How does a small protein grip a site built largely from beta strands, where backbone groups need hydrogen-bond partners and greasy side chains lie among charged ones? That is the problem posed by this target, a FecR domain-containing protein from Betaproteobacteria.

Target sequence: MRKSWILVLALAFAAPAVANDIGQIKVAKGAVQVEREGKRVPATVGMPVRTADVLVTGADGSAGVTFSDNSLVSVGPNSVFAIDKYRFDSTTHVGEFEGSLRKGKLAAVSGKMVKQTPESMKIRTPSSVMAVRGTEFVVQVDEPAAR

Starting 94-residue minibinder: GLEIKIDGNKIYIRYDDNEFELEFLDNDPDDIITILWLIDDDKDDDDDDDDEFLDRLLNLFGVDLITFEFYRKNGEYILTVRDDDGDETVFRFQ

Co-folded model of the target and the binder:
């Protein structure tokens, strides 16, 4: 009875939808935007990053982001990088990081979740999914031009 | 050195201390280019500042160490490996 009413009320209080910050923009140069909930806003240093955010850079744009597990991601010019999934347990270091590089360039340093579980970080491209067991890497997606 | 293993739609690449697995998706196609650079950097330097390292990461987009270019054409996967001397090796597989 009363526990059921409390659970219903607690759903309204335990909905942490807007408090899911997974990282922070540390560097923003040139034209950099974050697309969130269908709207694009300029990226600024210190701006929190959330799951489902899409980083969009122009020809003179680049961005650097730190994540809760100390992963570092740099998004180069002419790029679209979506953060599809991110979770990290700071006690166990178990987590999941799935991003999509739809075009352009991404450089990354893996963090604590990859040290704990090597396949926990994945980068999707239009044709592939990549899992990395190294510490530093670059991914680039180009149009299928003259090849 | 460089080691490549191919198992169906999965490619495993190891170069020195770096390794990765690439899985091509079964949905498509005609088109796609994925290019990977492996950055061989000293990760054990505990004295590095995170902000300084992010700035260095941004500068790495202009530095090629070793590149791997993957694409699919006519049902064939093509991997081109370019080393730091600019020499290319091309692998073809299904």

Every structure here is computed, and every effect is read from a modelled interface, not measured. Mutations are always in the binder, and the starting design is the first running best.

## Round 1

Glu19 pairs backbones and forms a salt bridge with target Arg133, while Asp41 sits near the like-charged target Glu136. Is a colleague right to expect weaker binding from Glu19Tyr + Asp41Asn?

No, predicted binding is comparable, and neither is kept. Tyr19 retains backbone pairing and packing. Losing the salt bridge may offset relieving the repulsion, or both may matter little.

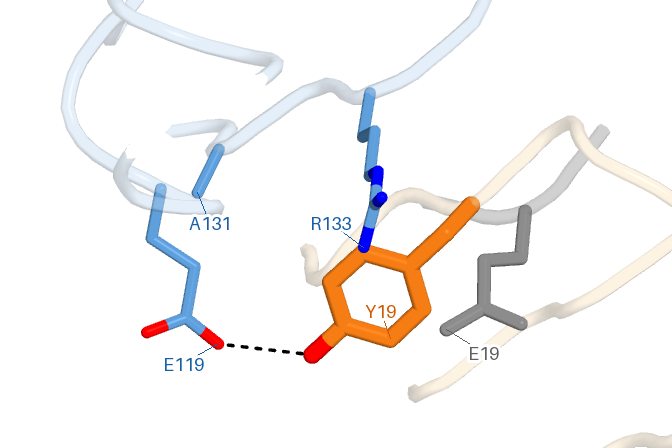
Glu19Tyr beside target Arg133, with the old side chain gray, the new one orange and target residues blue. The close-ups each come from a single predicted structure, whose polar contacts are dashed; the text follows the consensus of the predictions, so the two can differ.

## Round 2

Leu54, in the binder's helix, rests on target Lys26, Val27, Gly64 and Leu72; Thr80 has no lasting contact. Is Leu54Ile + Thr80Val predicted to bind worse than the running best?

No, they are comparable, so nothing changes. Ile54 loses only Leu72, and Val80 stays clear. This patch seems to accept either aliphatic shape.

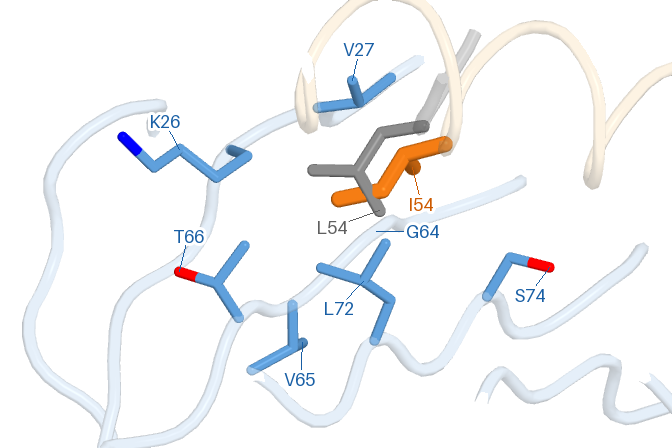
Leu54Ile among target Lys26, Val27, Gly64 and Leu72.

## Round 3

Asn18 grazes target Gly134 and Thr135, and Asp30 makes no stable contact. How would you characterise Asn18Phe + Asp30Glu?

Predicted binding improves, and both carry forward. Phe18 lies against target Val132 and Phe137, while Glu30 only brushes Glu143 and Pro144. Covering nonpolar surface is the likelier cause, though neither mutation is tested alone.

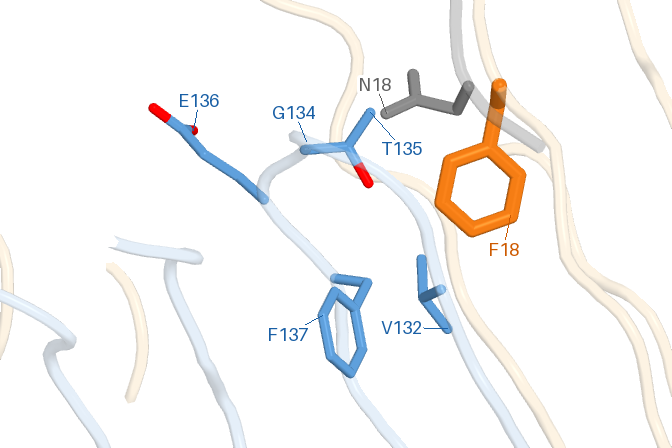
Asn18Phe near target Val132 and Phe137.

## Round 4

Glu21 pairs backbones with target Ala131, and Phe24 skims target Ser127 and Ser128. Would you estimate that Glu21Trp + Phe24Asn strengthens, weakens or preserves binding?

It weakens binding, by this estimate, and is dropped. Trp21 adds packing on target Glu119 and Ala131, and Asn24 remains marginal, but binder Arg56 loses its salt bridge to target Glu136. Added bulk apparently guarantees nothing.

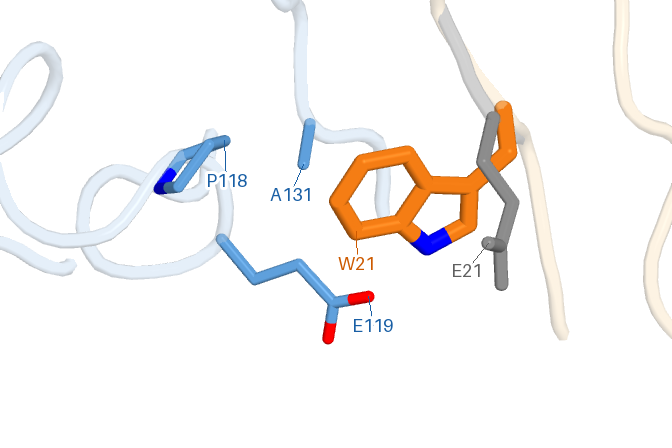
Glu21Trp beside target Glu119 and Ala131.

## Round 5

Glu21 has its backbone link to target Ala131; Ile32 pairs with target Asp142 and leans on it and Pro144. Does Glu21Tyr + Ile32Tyr show enhanced predicted affinity?

No, diminished, so it is discarded. Tyr21 keeps its link, while Tyr32 still packs but loses its backbone bond. That loss may be responsible, although both aromatic replacements at 21 accompany setbacks.

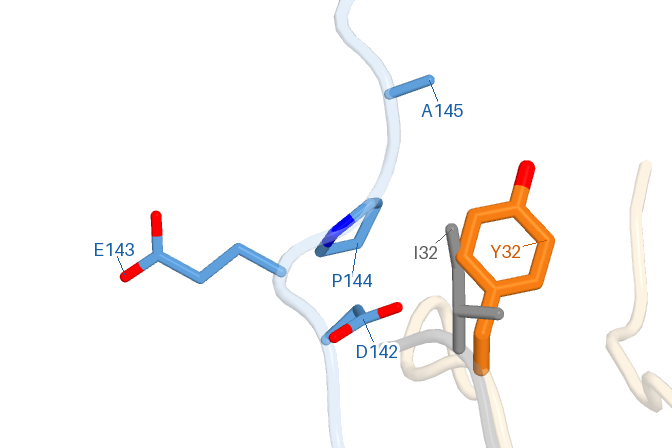
Ile32Tyr beside target Asp142 and Pro144.

## Round 6

Glu23 pairs backbones with target Val129; Leu25 pairs with target Ser127 and covers it and Ser128. Does Glu23Asp + Leu25Val bind more poorly, as a colleague suspects?

Yes, the prediction agrees, and the running best stands. Both backbone links survive, but Val25 no longer reaches Ser128. Shorter side chains may cover less, and aspartate generally suits strands poorly.

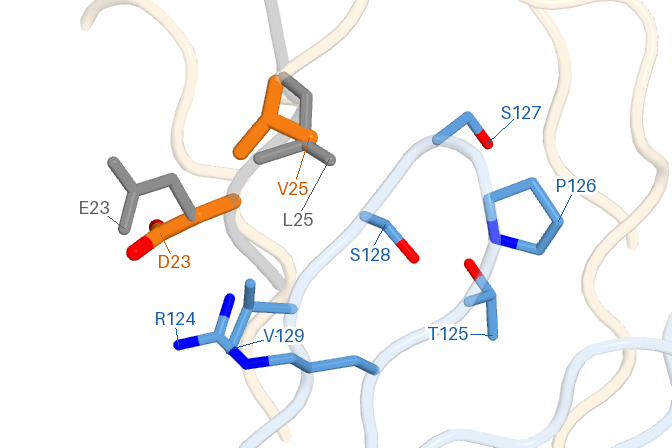
Glu23Asp + Leu25Val along target Ser127, Ser128 and Val129.

## Round 7

Phe24 hardly meets target Ser127 and Ser128, while Leu36 pairs with and packs against target Val138. Is Phe24Trp + Leu36Tyr expected to bind worse?

No, it is predicted to bind better, and both are adopted. Trp24 settles on the serines, Tyr36 preserves the Val138 contacts, and binder Leu58 gains target Val75, Gly76 and Lys105. Broader packing plausibly helps, but the credit cannot be divided.

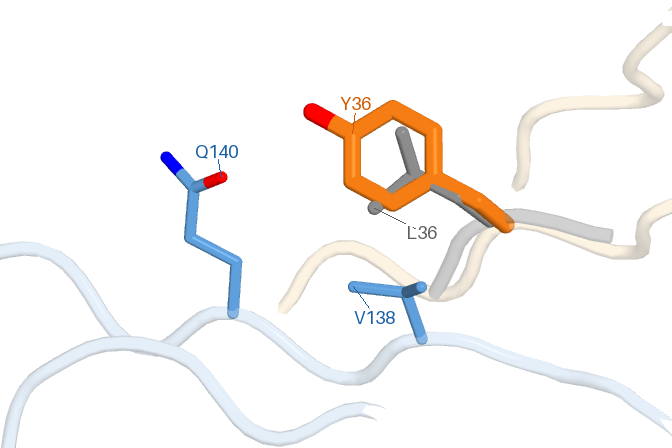
Leu36Tyr beside target Val138 and Gln140.

## Round 8

Thr34 pairs backbones with target Gln140. Phe53 covers target Leu72, Val109 and Glu136, and Asp55 forms a salt bridge with target Lys29. What becomes of binding with Thr34Gln + Phe53Ala + Asp55Ser?

It is severely impaired in the model, and all are dropped. Gln34 adds a hydrogen bond to Gln140, but Ala53 scarcely reaches Leu72 and Ser55 loses the bridge. Stripping the helix of both ring and charge probably outweighs the gain.

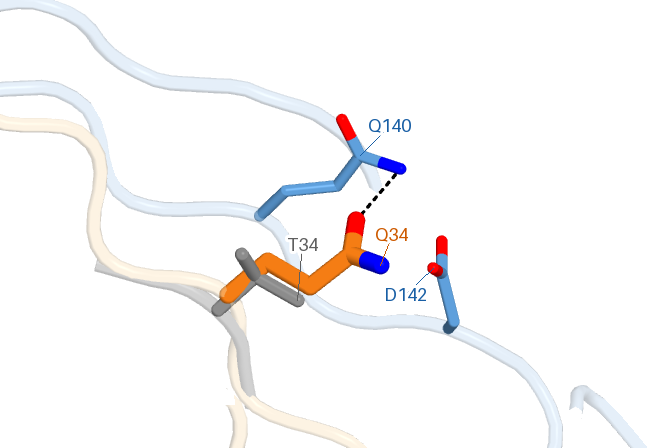
Thr34Gln near target Gln140 and Asp142.

## Round 9

Leu22 rests on target Ser128 and Met130. Leu58 touches target Ser74, Val75, Gly76 and Ala107 and hydrogen-bonds to Lys105; Glu69 has no persistent partner here. What is your best estimate for Leu22Ile + Leu58Ala + Glu69Ala?

Predicted binding weakens, so none is kept. Ile22 holds the same contacts and Ala69 makes none, but Ala58 merely grazes Lys105. The vacated patch is the likeliest cause.

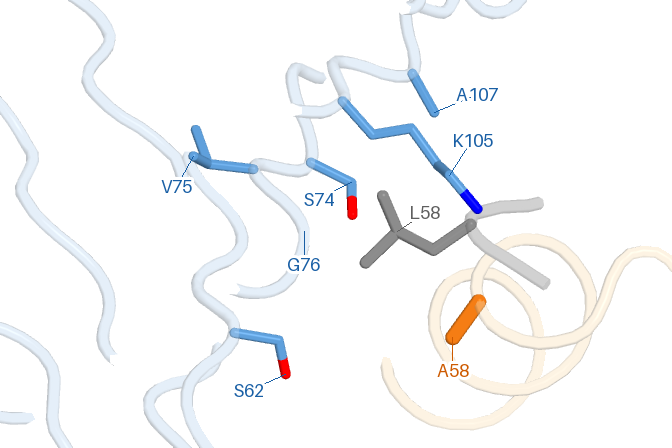
Leu58Ala facing target Ser74, Val75, Gly76, Lys105 and Ala107.

## Round 10

Glu23 pairs with target Val129, and Ile33 lies against target Thr125. Does Glu23Gln + Ile33Gln enhance affinity over the running best?

No, predicted affinity falls sharply, and both are dropped. The binder shifts position: Gln23 keeps its backbone link, while Gln33 leaves Thr125 for target Asp142. A polar amide may be unable to replace the nonpolar packing at 33.

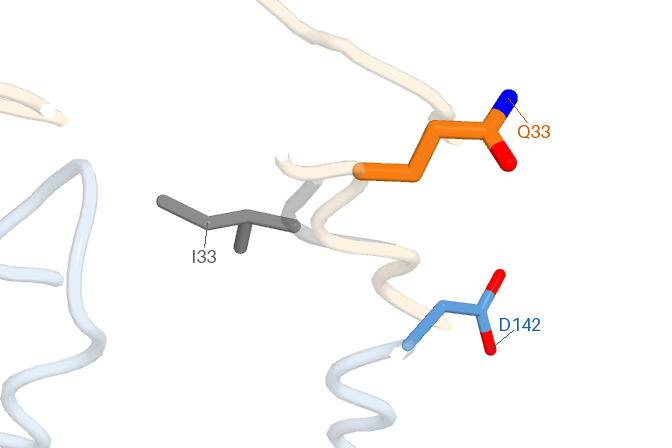
Ile33Gln near target Asp142, with the old binder laid onto the new pose.

## Round 11

Ile35 sits on target Met130, and Leu38 only skirts target Glu136, Phe137 and Val138. A colleague thinks Ile35Val + Leu38Pro binds more poorly; is that so?

No, it binds more strongly in the model, and both join the running best. Val35 retains Met130, Pro38 packs against Glu136, and binder Tyr36 gains a hydrogen bond to target Gln140. Proline may stiffen the strand's end, though its contribution is not isolated.

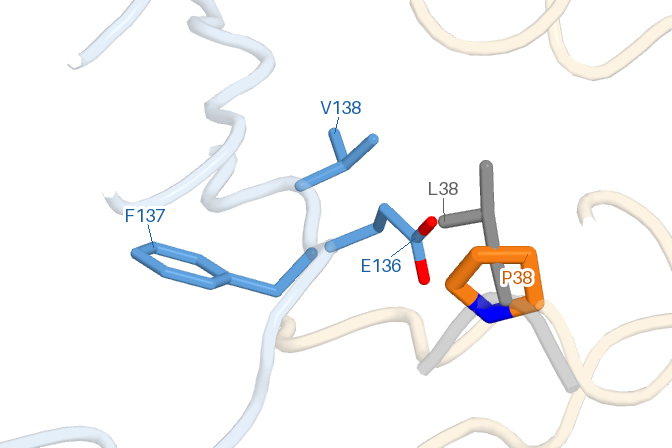
Leu38Pro beside target Glu136, Phe137 and Val138.

## Round 12

Glu19 has its salt bridge to target Arg133, Tyr36 contacts target Val138 and Gln140, and Asp41 has no regular partner. Is Glu19Leu + Tyr36Phe + Asp41Glu a worse binder?

No, it is predicted to be comparable and is not adopted. Leu19 and Phe36 retain backbone pairing and packing, while Glu41 brushes target Glu136. The salt bridge and Tyr36's hydroxyl bond to Gln140 both look dispensable.

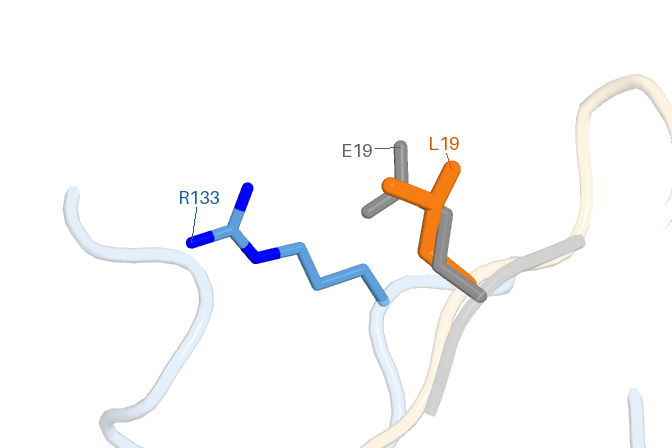
Glu19Leu against target Arg133.

## Round 13

Glu21 pairs with target Ala131, and Phe53 rests on target Val109 and Glu136. How would you describe binding after Glu21Thr + Phe53Tyr?

It is essentially unchanged in the model, so the running best stays. Thr21 preserves the pairing, and Tyr53 keeps Val109 while hydrogen-bonding to Glu136. That bond may only repay the cost of taking the hydroxyl out of water.

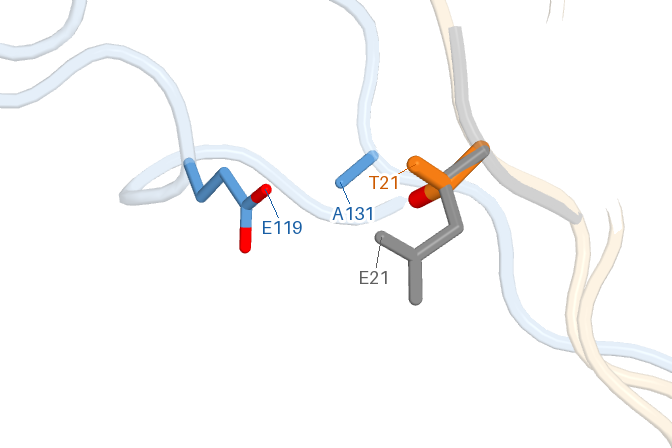
Glu21Thr near target Glu119 and Ala131.

## Round 14

Leu22 meets target Ser128 and Met130, Pro29 hardly reaches target Ser127, and Ile33 contacts target Thr125 and Met130. Would you expect Leu22Phe + Pro29Val + Ile33Val to strengthen, weaken or preserve binding?

It strengthens binding, by this estimate, and all carry forward. Phe22 keeps both partners and Val33 keeps Thr125. Val29 packs on target Pro126 and Ser127, while binder Asn27 gains a hydrogen bond to Pro126's backbone. A closer fit between loops may contribute.

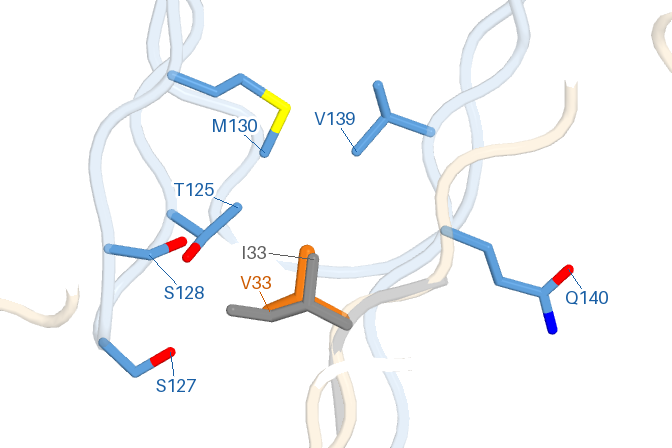
Ile33Val near target Thr125 and Met130.

## Round 15

Asp50 touches target Leu72, and Phe53 lies on target Val109 and Glu136. Does Asp50Pro + Phe53Tyr raise predicted affinity?

No, it is comparable, and neither is kept. Pro50 just brushes target Lys26; Tyr53 leaves Val109 but packs on and hydrogen-bonds to Glu136. Again the hydroxyl brings no evident advantage.

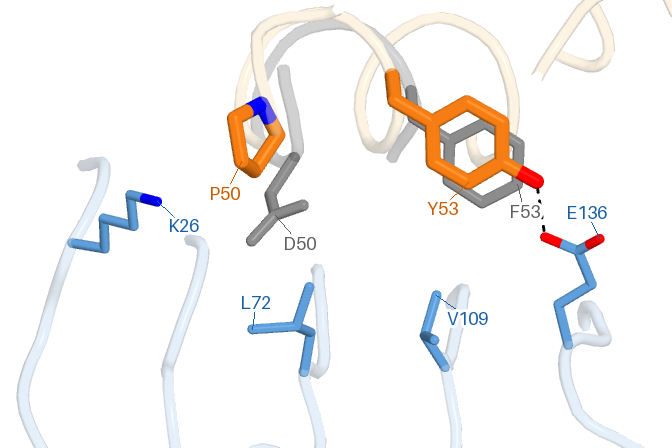
Asp50Pro + Phe53Tyr among target Lys26, Leu72, Val109 and Glu136.

## Round 16

Glu23 pairs with target Val129, and Val29 covers target Pro126 and Ser127. Is a colleague right that Glu23Lys + Val29Trp weakens binding?

No, predicted binding is comparable, and the running best remains. Lys23 keeps the pairing and adds packing on Val129, while Trp29 has the same partners as valine. Charge at 23 seems secondary, and extra bulk at 29 finds nothing new.

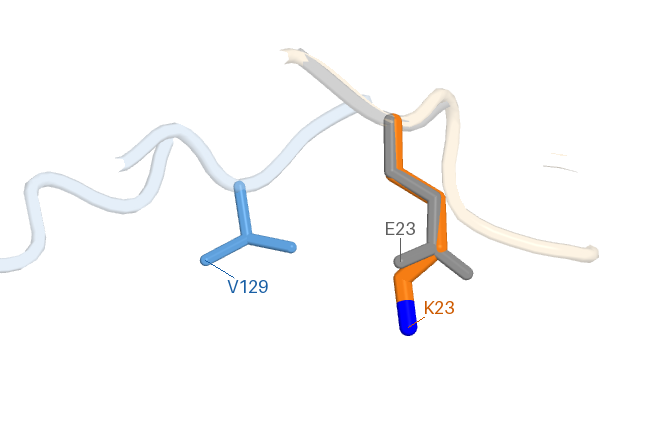
Glu23Lys beside target Val129.

## What does this target want?

The best design comes from round 14 and combines Asn18Phe + Leu22Phe + Phe24Trp + Pro29Val + Asp30Glu + Ile33Val + Ile35Val + Leu36Tyr + Leu38Pro. It is predicted to bind far better than the start, with a confidently modelled interface.

Final sequence: GLEIKIDGNKIYIRYDDFEFEFEWLDNDVEDIVTVYWPIDDDKDDDDDDDDEFLDRLLNLFGVDLITFEFYRKNGEYILTVRDDDGDETVFRFQ

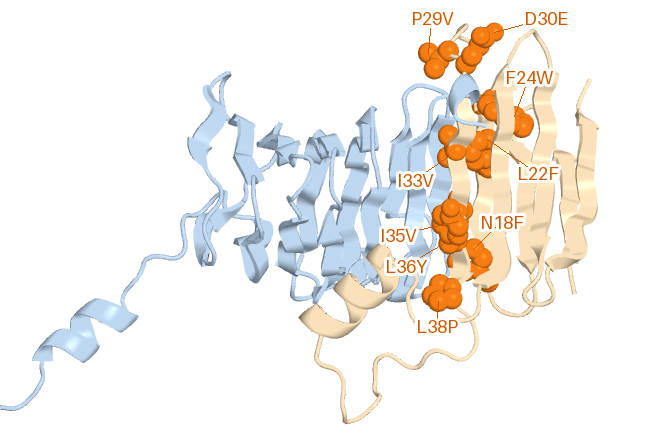
The whole final complex, with the target pale blue, the binder pale orange and side chains that differ from the start as orange spheres.

The predictions favor backbone pairing along two target edges: binder positions 19, 21, 23 and 25 with Arg133, Ala131, Val129 and Ser127, and positions 32, 34 and 36 with Asp142, Gln140 and Val138. Around these, they favor nonpolar cover: Phe18 on target Val132 and Phe137, Phe22 and Val35 on Met130, Val33 on Thr125, Val29 on Pro126 and Pro38 on Glu136, with aromatic rings at 24 and 36. The binder's helix appears to need a ring at 53, an aliphatic residue at 54 and leucine's reach at 58, perhaps helped by Asp55's salt bridge. Charge at 19 and 41 seems to matter little.

Because mutations come in groups, individual blame remains uncertain. Still, the predictions argue against alanine at 53 or 58, glutamine at 33, asparagine at 24, large rings at 21 or 32, and shortening 23 and 25 together.